# Side-chain swaps in a minibinder against an NAD-binding protein

Target, an NAD-binding protein from Actinomycetes (possibly a single domain): MGQALATVQPVLEAFSKKVSHMGAAGSGQTGKLINNALLMMNQKNVQDILALASKLDLDLGALTDLLLSGTGRSFALEALTGAVTTTNADHLNVLQIIDMDLFAEAMTSLGQDIAAIDDYARAGASGLPFAAHLIARVPHP

Starting binder, 67 residues: SRVGIILQFILQALVSAEELDSEVRREVLEIFKEDLKEFMEKEDFDPEDRELAEEVIEMIEEELEEV

The predicted pose of the binder on its target:
């Protein structure tokens, strides 16, 4: 166990307990892997819709505000508009691919055929830089 | 809460960064430290979330200073 991991782990454990206390109960390691795969699939959905909106020359700032207020709202959309930047998007892509490698390894060890999920989710991760640049293109008046 | 969602997203990414080569990991740590500081300026964090975020920033800074 490296020095860096030992330093960060107590803080991550405290945050994880706080999040569990506030909402979710009973999720296991497999549940977290499935959650992350779903997040990345939802990223793909958001990216495809934003790409369509861009081709229609819609105001993406106004559109994302509208979507966040309605039934099309999702964590993926919130993260894409609030946490993903043109500076961090390439790194987030790499980190999400690491998560998908763990997902694929776990599901393969359980004998599951997840190729379609894997392909779709990885496209959601690799599309983050594109989506970040789309949102950043909103002109300043 | 939206703040809790953003914090969870960033912290999960930082855990995955342990798999990276040390030079790339240093770059990622610096970028996410700056992102977290900006989120704390722009978002309305409750005191517990702000304190946790500040602890994460301090630990990142310690990581960046160690050999």
């Amino acid at each position: 166990m490296g020095q860096a991991l030992a330093t960060v782990q107590p803080v991550l454990e405290a945050f994880s307990k706080k999040v569990s206390h506030m909402g979710a109960a009973g999720s296991g390691q497999t549940g977290k892997l499935i959650n992350n795969a779903l997040l990345m699939m939802n990223q793909k959905n958001v990216q495809d819709i934003l790409a369509l909106a861009s081709k229609l020359d819609l105001d993406l700032g106004a559109l994302t505000d509208l979507l966040l207020s309605g039934t099309g709202r999702s964590f993926a959309l919130e993260a894409l508009t609030g946490a993903v930047t043109t500076t961090n998007a390439d790194h987030l892509n790499v980190l999400q691919i690491i998560d998908m490698d763990l997902f694929a390894e776990a599901m393969t060890s359980l004998g599951q055929d997840i190729a379609a999920i894997d392909d779709y989710a990885r496209a959601g991760a690799s599309g983050l830089p594109f989506a970040a640049h789309l949102i950043a293109r909103v002109p300043h008046p | 809460s939206r703040v809790g969602i953003i914090l969870q997203f960033i912290l999960q990414a930082l855990v995955s960064a342990e798999e990276l080569d040390s030079e790339v990991r240093r770059e990622v740590l610096e970028i996410f430290k700056e992102d977290l500081k900006e989120f704390m300026e722009k978002e309305d964090f409750d005191p517990e979330d702000r304190e946790l975020a500040e602890e994460v920033i301090e630990m990142i800074e310690e990581e960046l200073e160690e050999v």

The target site was mostly helical, with nonpolar residues such as Phe75, Leu92 and Leu95 among polar ones such as Glu78, Asn88 and Asp99. All structures were modeled, so every binding effect here is a prediction, not a measurement.

Each candidate was made from the best binder so far, the baseline, and compared with it. The starting binder had no reliable placement on the target.

## The binder's first helix and flanking positions

Candidate 1, with tyrosine in place of Leu11 and isoleucine in place of Glu19, ranked worse. Neither it nor the baseline docked convincingly, so contacts offered no explanation.

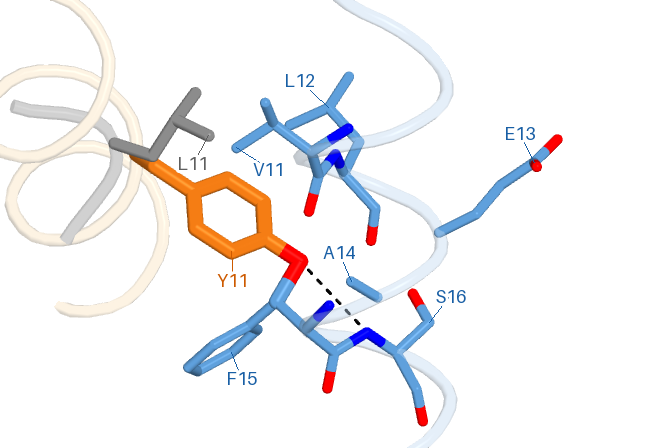
Tyrosine in place of Leu11 near target Val11 and Phe15, with the old side chain gray, the new orange and target residues blue, as in all close-ups. Only one of the repeated predictions is pictured each time, with dashes for its possible hydrogen bonds; the discussion ignores those that don't recur across predictions.

Methionine in place of Glu18, with aspartate in place of Glu66, left the ranking about level. The placement remained uncertain, and the baseline stood.

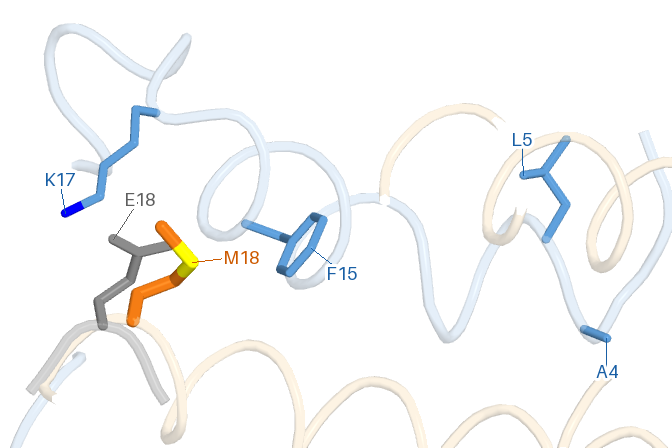
Methionine in place of Glu18, with target Ala4, Leu5, Phe15 and Lys17.

Threonine in place of Ile5 was predicted to boost binding and became the baseline. A credible pose emerged, with Thr5 against target Phe75, Glu78 and Ala79 and hydrogen-bonded to Glu78. Threonine keeps a methyl group for packing but adds a hydroxyl, which probably suited this partly acidic patch.

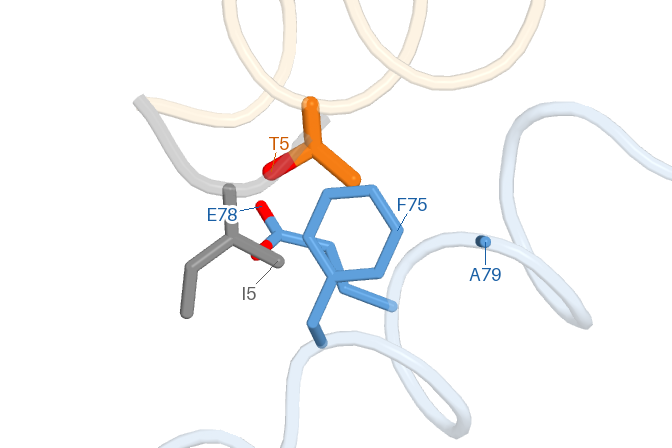
Threonine in place of Ile5, with target Phe75, Glu78 and Ala79.

Candidate 4 put isoleucine in place of Ser1 and threonine in place of Leu20, and ranked worse. The pose became uncertain. Ser1 had only grazed target Glu78, whereas Leu20, in a loop, had rested on target Leu95 and Ile98, making lost nonpolar packing a plausible cause.

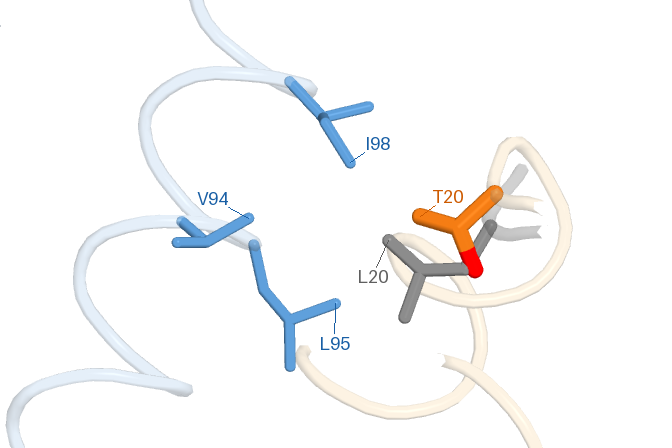
Threonine in place of Leu20, overlaid on the earlier pose near target Leu95 and Ile98.

Threonine in place of Ser16 and lysine in place of Glu18 together ranked better and were kept. Thr16 retained serine's contact with target Leu95 and hydrogen bond to Asp99, while adding packing on Ile98 and Asp99. Position 18 made no lasting contact either way, suggesting, without isolating it, that the extra methyl helped. Binder Glu27 also reached target His91, while binder Leu11 and Leu20 lost target Val8 and Ile98, respectively.

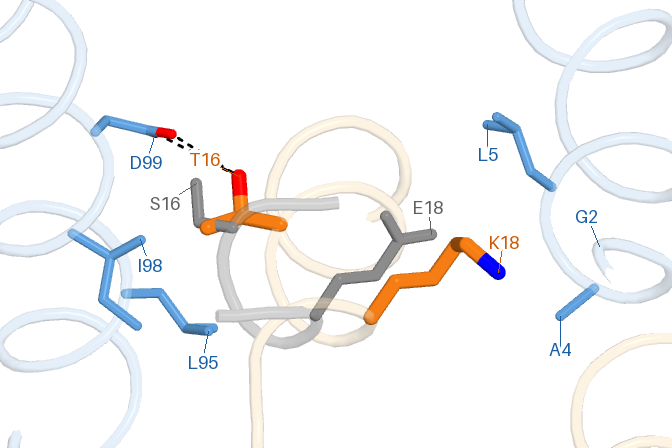
Threonine in place of Ser16 and lysine in place of Glu18, with target residues including Leu95, Ile98 and Asp99.

Tryptophan in place of both Gln12 and Glu48 was predicted to diminish binding sharply. No dependable pose remained. Gln12 had brushed target Asn35 and Asn36, where a bulky ring may not have fitted; Glu48 had made no lasting contact.

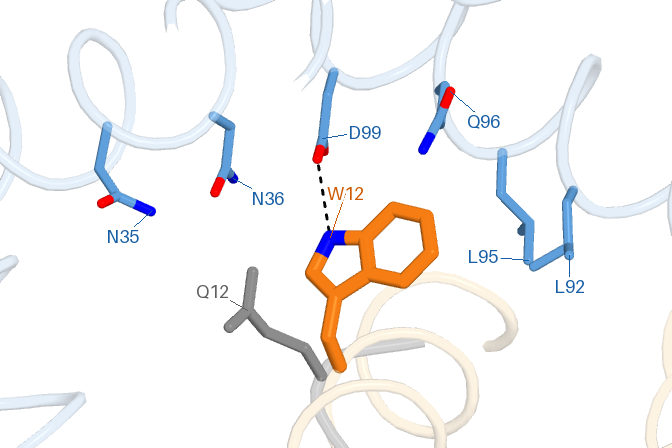
Tryptophan in place of Gln12, with target Asn35, Asn36, Leu92 and Leu95.

## The edges of the interface

Alanine in place of Leu7 ranked worse. Leucine's light touch on target Phe15 disappeared and the binder shifted. The longer side chain may have supported that contact or the binder's own helix packing.

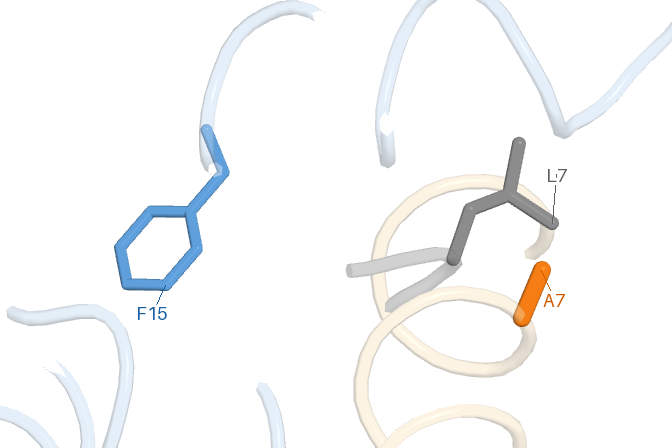
Alanine in place of Leu7, with target Phe15.

Candidate 8, carrying lysine in place of Arg2 and aspartate in place of Glu63, was predicted to diminish binding. Lys2 still skimmed target Glu78 and now also Gly82, but the shorter Asp63, in the third helix, lost target Ala4. The pose moved, bringing binder Glu55 onto target Thr7. Preserving both charges was evidently not enough.

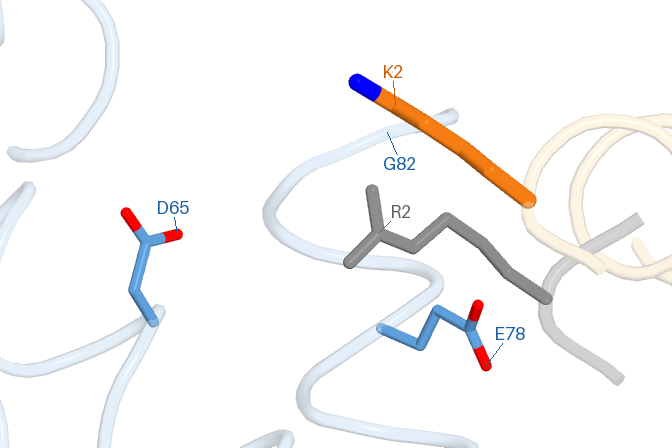
Lysine in place of Arg2, with target Asp65, Glu78 and Gly82.

With valine in place of Lys18 and tyrosine in place of Glu55, the ranking was far worse. The binder no longer docked reliably. Lys18 had lacked a steady partner and Glu55 had only grazed target Val11, so contacts explained little.

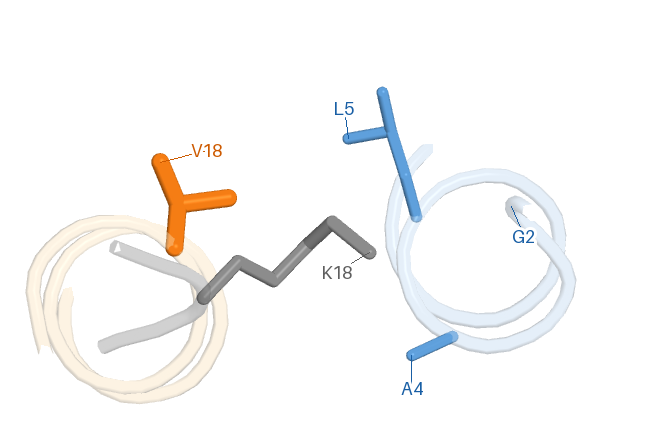
Valine in place of Lys18, overlaid on the earlier pose near target Gly2, Ala4 and Leu5.

Alanine in place of Leu7, now paired with methionine in place of Glu63, ranked far worse. The placement became uncertain. Alanine alone had cost less, suggesting an added penalty for replacing the glutamate that lay against target Ala4.

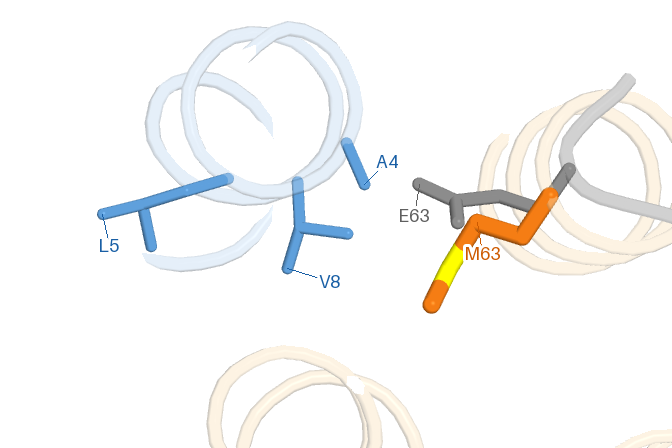
Methionine in place of Glu63, overlaid on the earlier pose near target Ala4, Leu5 and Val8.

Tyrosine in place of Glu62 and tryptophan in place of Glu63 were predicted to diminish binding greatly. Position 62 traded a faint contact with target Thr7 for one with Ala4, while position 63 gave up packing on Ala4 and merely brushed Val8. Binder Leu20 regained target Ile98, but the rings themselves found little to cover.

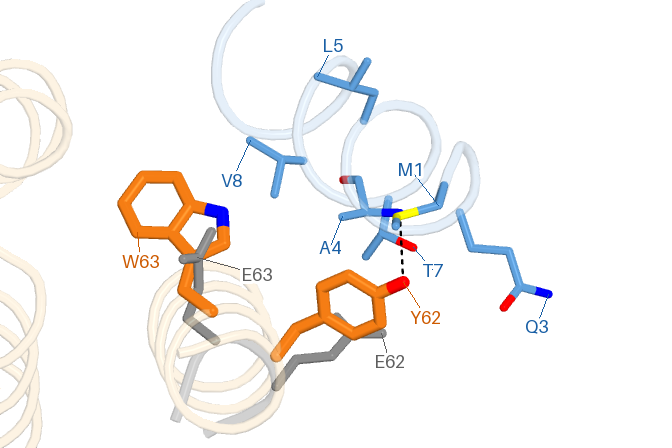
Tyrosine in place of Glu62 and tryptophan in place of Glu63, with target Ala4, Thr7 and Val8.

## The target surface from Phe75 to Leu102

Isoleucine in place of Leu20 ranked far worse. Leucine had packed against target Leu95, and without it the pose was unreliable. Isoleucine is equally large and nonpolar, so shape probably mattered: like the threonine tried earlier, it branches next to the backbone.

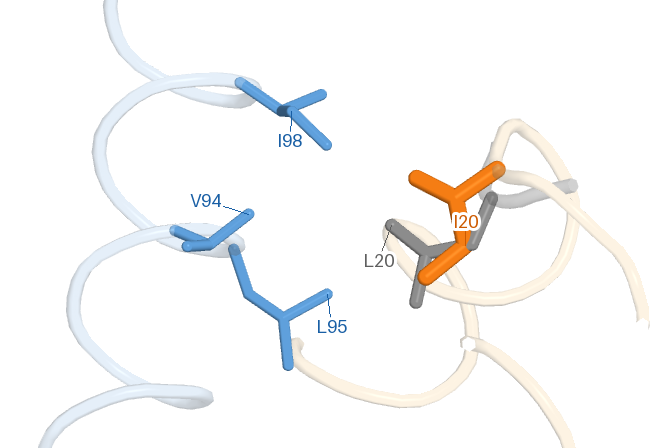
Isoleucine in place of Leu20, overlaid on the earlier pose near target Val94, Leu95 and Ile98.

Candidate 13 had histidine in place of both Arg2 and Thr5, and ranked far worse. It found no convincing placement. Both original residues had touched target Glu78, and a ring at position 5 may have been unable to reproduce threonine's compact packing and hydrogen bond.

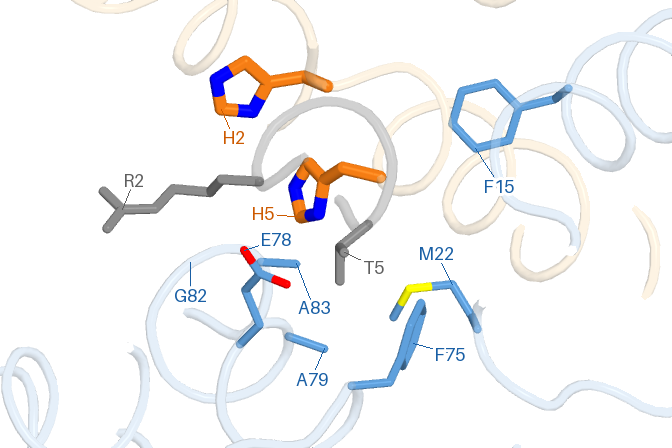
Histidine in place of Arg2 and Thr5, overlaid on the earlier pose near target Phe75, Glu78 and Ala79.

A large drop in predicted binding followed tyrosine in place of Ile6 and methionine in place of Glu19. The pose was no longer dependable. Ile6 had lain against target Gly82 and Ala83, close to the backbone, where tyrosine may have been too large. Glu19, which had rested on target Ile98, could also have mattered.

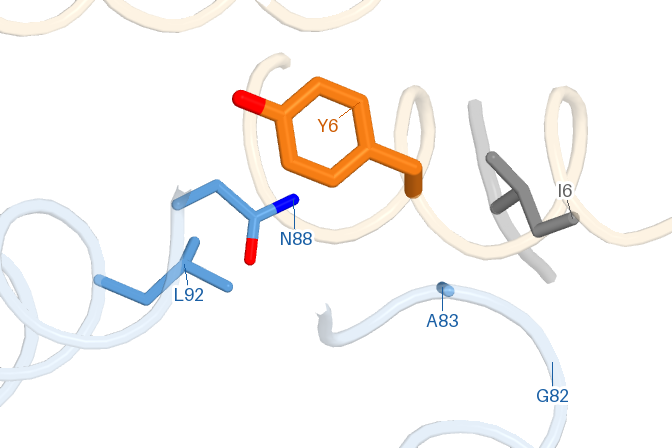
Tyrosine in place of Ile6, with target Gly82, Ala83, Asn88 and Leu92.

Valine in place of Ile6, with arginine in place of Glu19, was predicted to boost binding and became the baseline. The smaller valine still covered target Gly82 and Ala83, while position 19 moved from target Ile98 to Leu102. Arginine's long chain can pack on leucine, and its charge may have suited the neighborhood of target Asp99. Neither swap was tested alone.

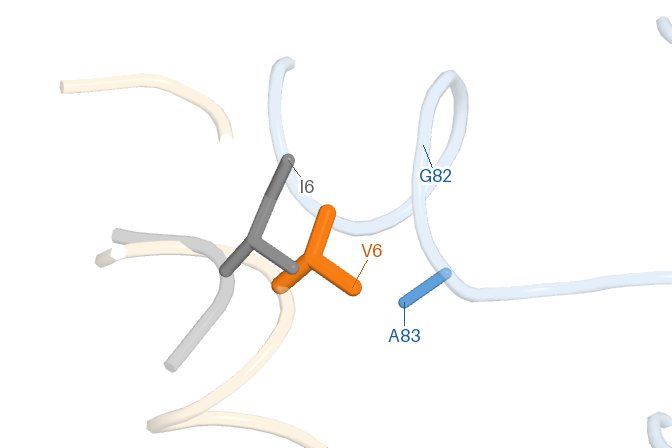
Valine in place of Ile6, with target Gly82 and Ala83.

Isoleucine in place of Ala13 and aspartate in place of Glu27 ranked far worse. Docking became uncertain. Ala13 had lightly touched target Leu92 and Leu95, perhaps leaving no room for isoleucine, while the shorter aspartate in the second helix may have fitted less well against target His91.

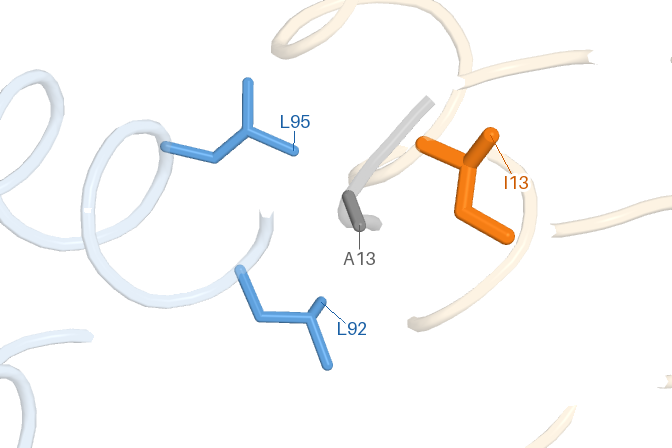
Isoleucine in place of Ala13, overlaid on the earlier pose near target Leu92 and Leu95.

Aspartate in place of Thr5 and proline in place of Val6 were predicted to diminish binding steeply. Asp5 still touched target Phe75 and Glu78, but lost Ala79 and the hydrogen bond, and set its negative charge beside Glu78. Pro6 kept target Gly82 and Ala83, although proline can distort a helix. As the pose shifted, binder Arg2 lost a hydrogen bond to the backbone of target Thr81. Binder Glu27 gained one to target His91 and binder Phe39 reached target Ala83, without compensating.

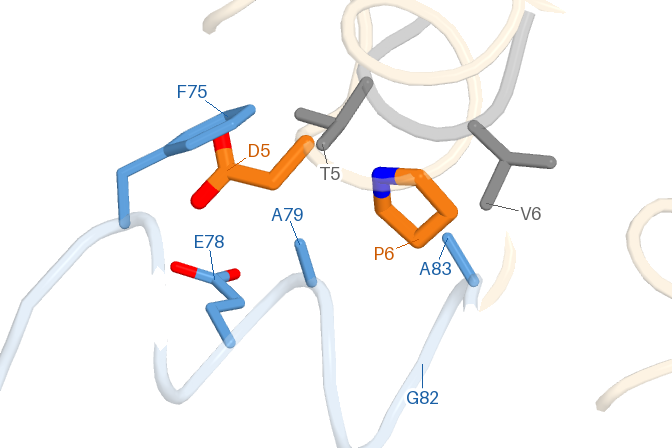
Aspartate in place of Thr5 and proline in place of Val6, with target Phe75, Glu78, Ala79, Gly82 and Ala83.

Candidate 18, with isoleucine in place of Val6 and glycine in place of Phe32, ranked far worse. No reliable pose survived. Earlier baselines had tolerated Ile6, so the likelier cause was removing the second-helix ring that had packed against target Asn88, Leu92 and Leu95.

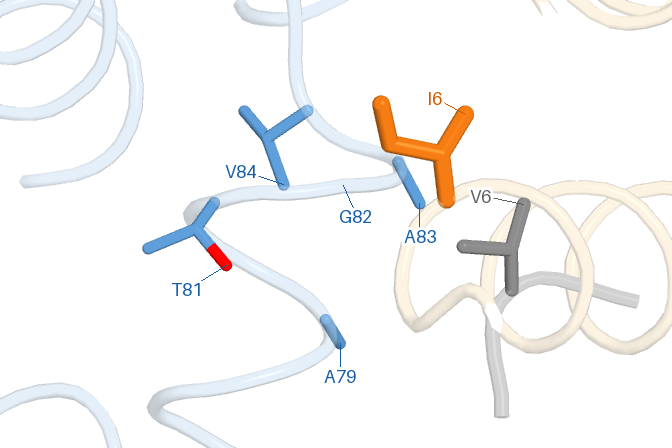
Isoleucine in place of Val6, overlaid on the earlier pose near target Gly82, Ala83 and Val84.

Threonine in place of Val28 and glutamate in place of Met59 ranked better, and both were kept. Thr28 packed on target His91 as valine had, while Glu59 gave up methionine's faint contacts with target Leu5 and Val8. Polar groups may have suited these edges, but the contacts did not explain the gain.

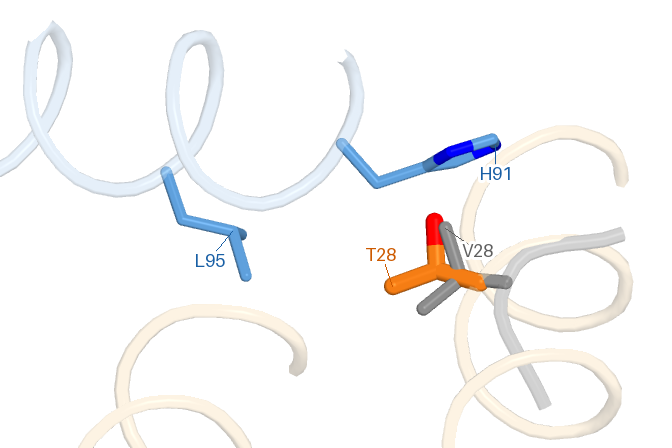
Threonine in place of Val28, with target His91 and Leu95.

## The assembled interface

Candidate 19 was the best overall, ranking far better than the start, with a confidently modeled interface. It carried Thr5, Val6, Thr16, Lys18, Arg19, Thr28 and Glu59.

Final binder: SRVGTVLQFILQALVTAKRLDSEVRRETLEIFKEDLKEFMEKEDFDPEDRELAEEVIEEIEEELEEV

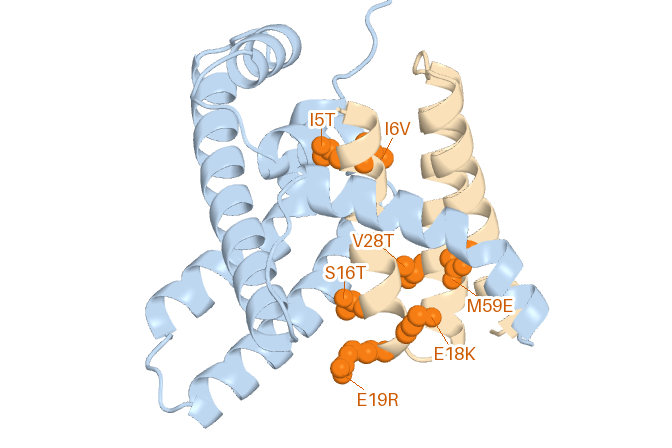
The final complex, with the target pale blue, the binder pale orange and side chains that differ from the start as orange spheres.

## What the predictions favored

The predictions favored threonine at binder positions 5 and 16, combining compact packing with hydrogen bonds to target Glu78 and Asp99. They also favored a modest nonpolar residue at position 6 against target Gly82 and Ala83, and leucine at positions 7 and 20. Binder Arg19 on target Leu102, and Glu27 and Thr28 on target His91, were supported only by paired swaps.

Binder Phe9 and Phe32 supplied aromatic packing. Phe9 spanned target Leu39, Phe75, Ala79, Ala83, Val84 and Leu92, while Phe32 covered target Asn88, Leu92 and Leu95. Beside them, binder Ile31 packed on target Thr87, Asn88 and His91, and binder Asp35 hydrogen-bonded to target Thr85, Thr87 and Asn88. Phe9, Ile31 and Asp35 were never varied.

The clearest swaps to avoid were alanine at binder position 7 and isoleucine at 20. Paired swaps also argued against negative charge beside target Glu78, proline at binder position 6, added bulk at 5, 6, 12 or 13, removing Phe32 and replacing Glu63.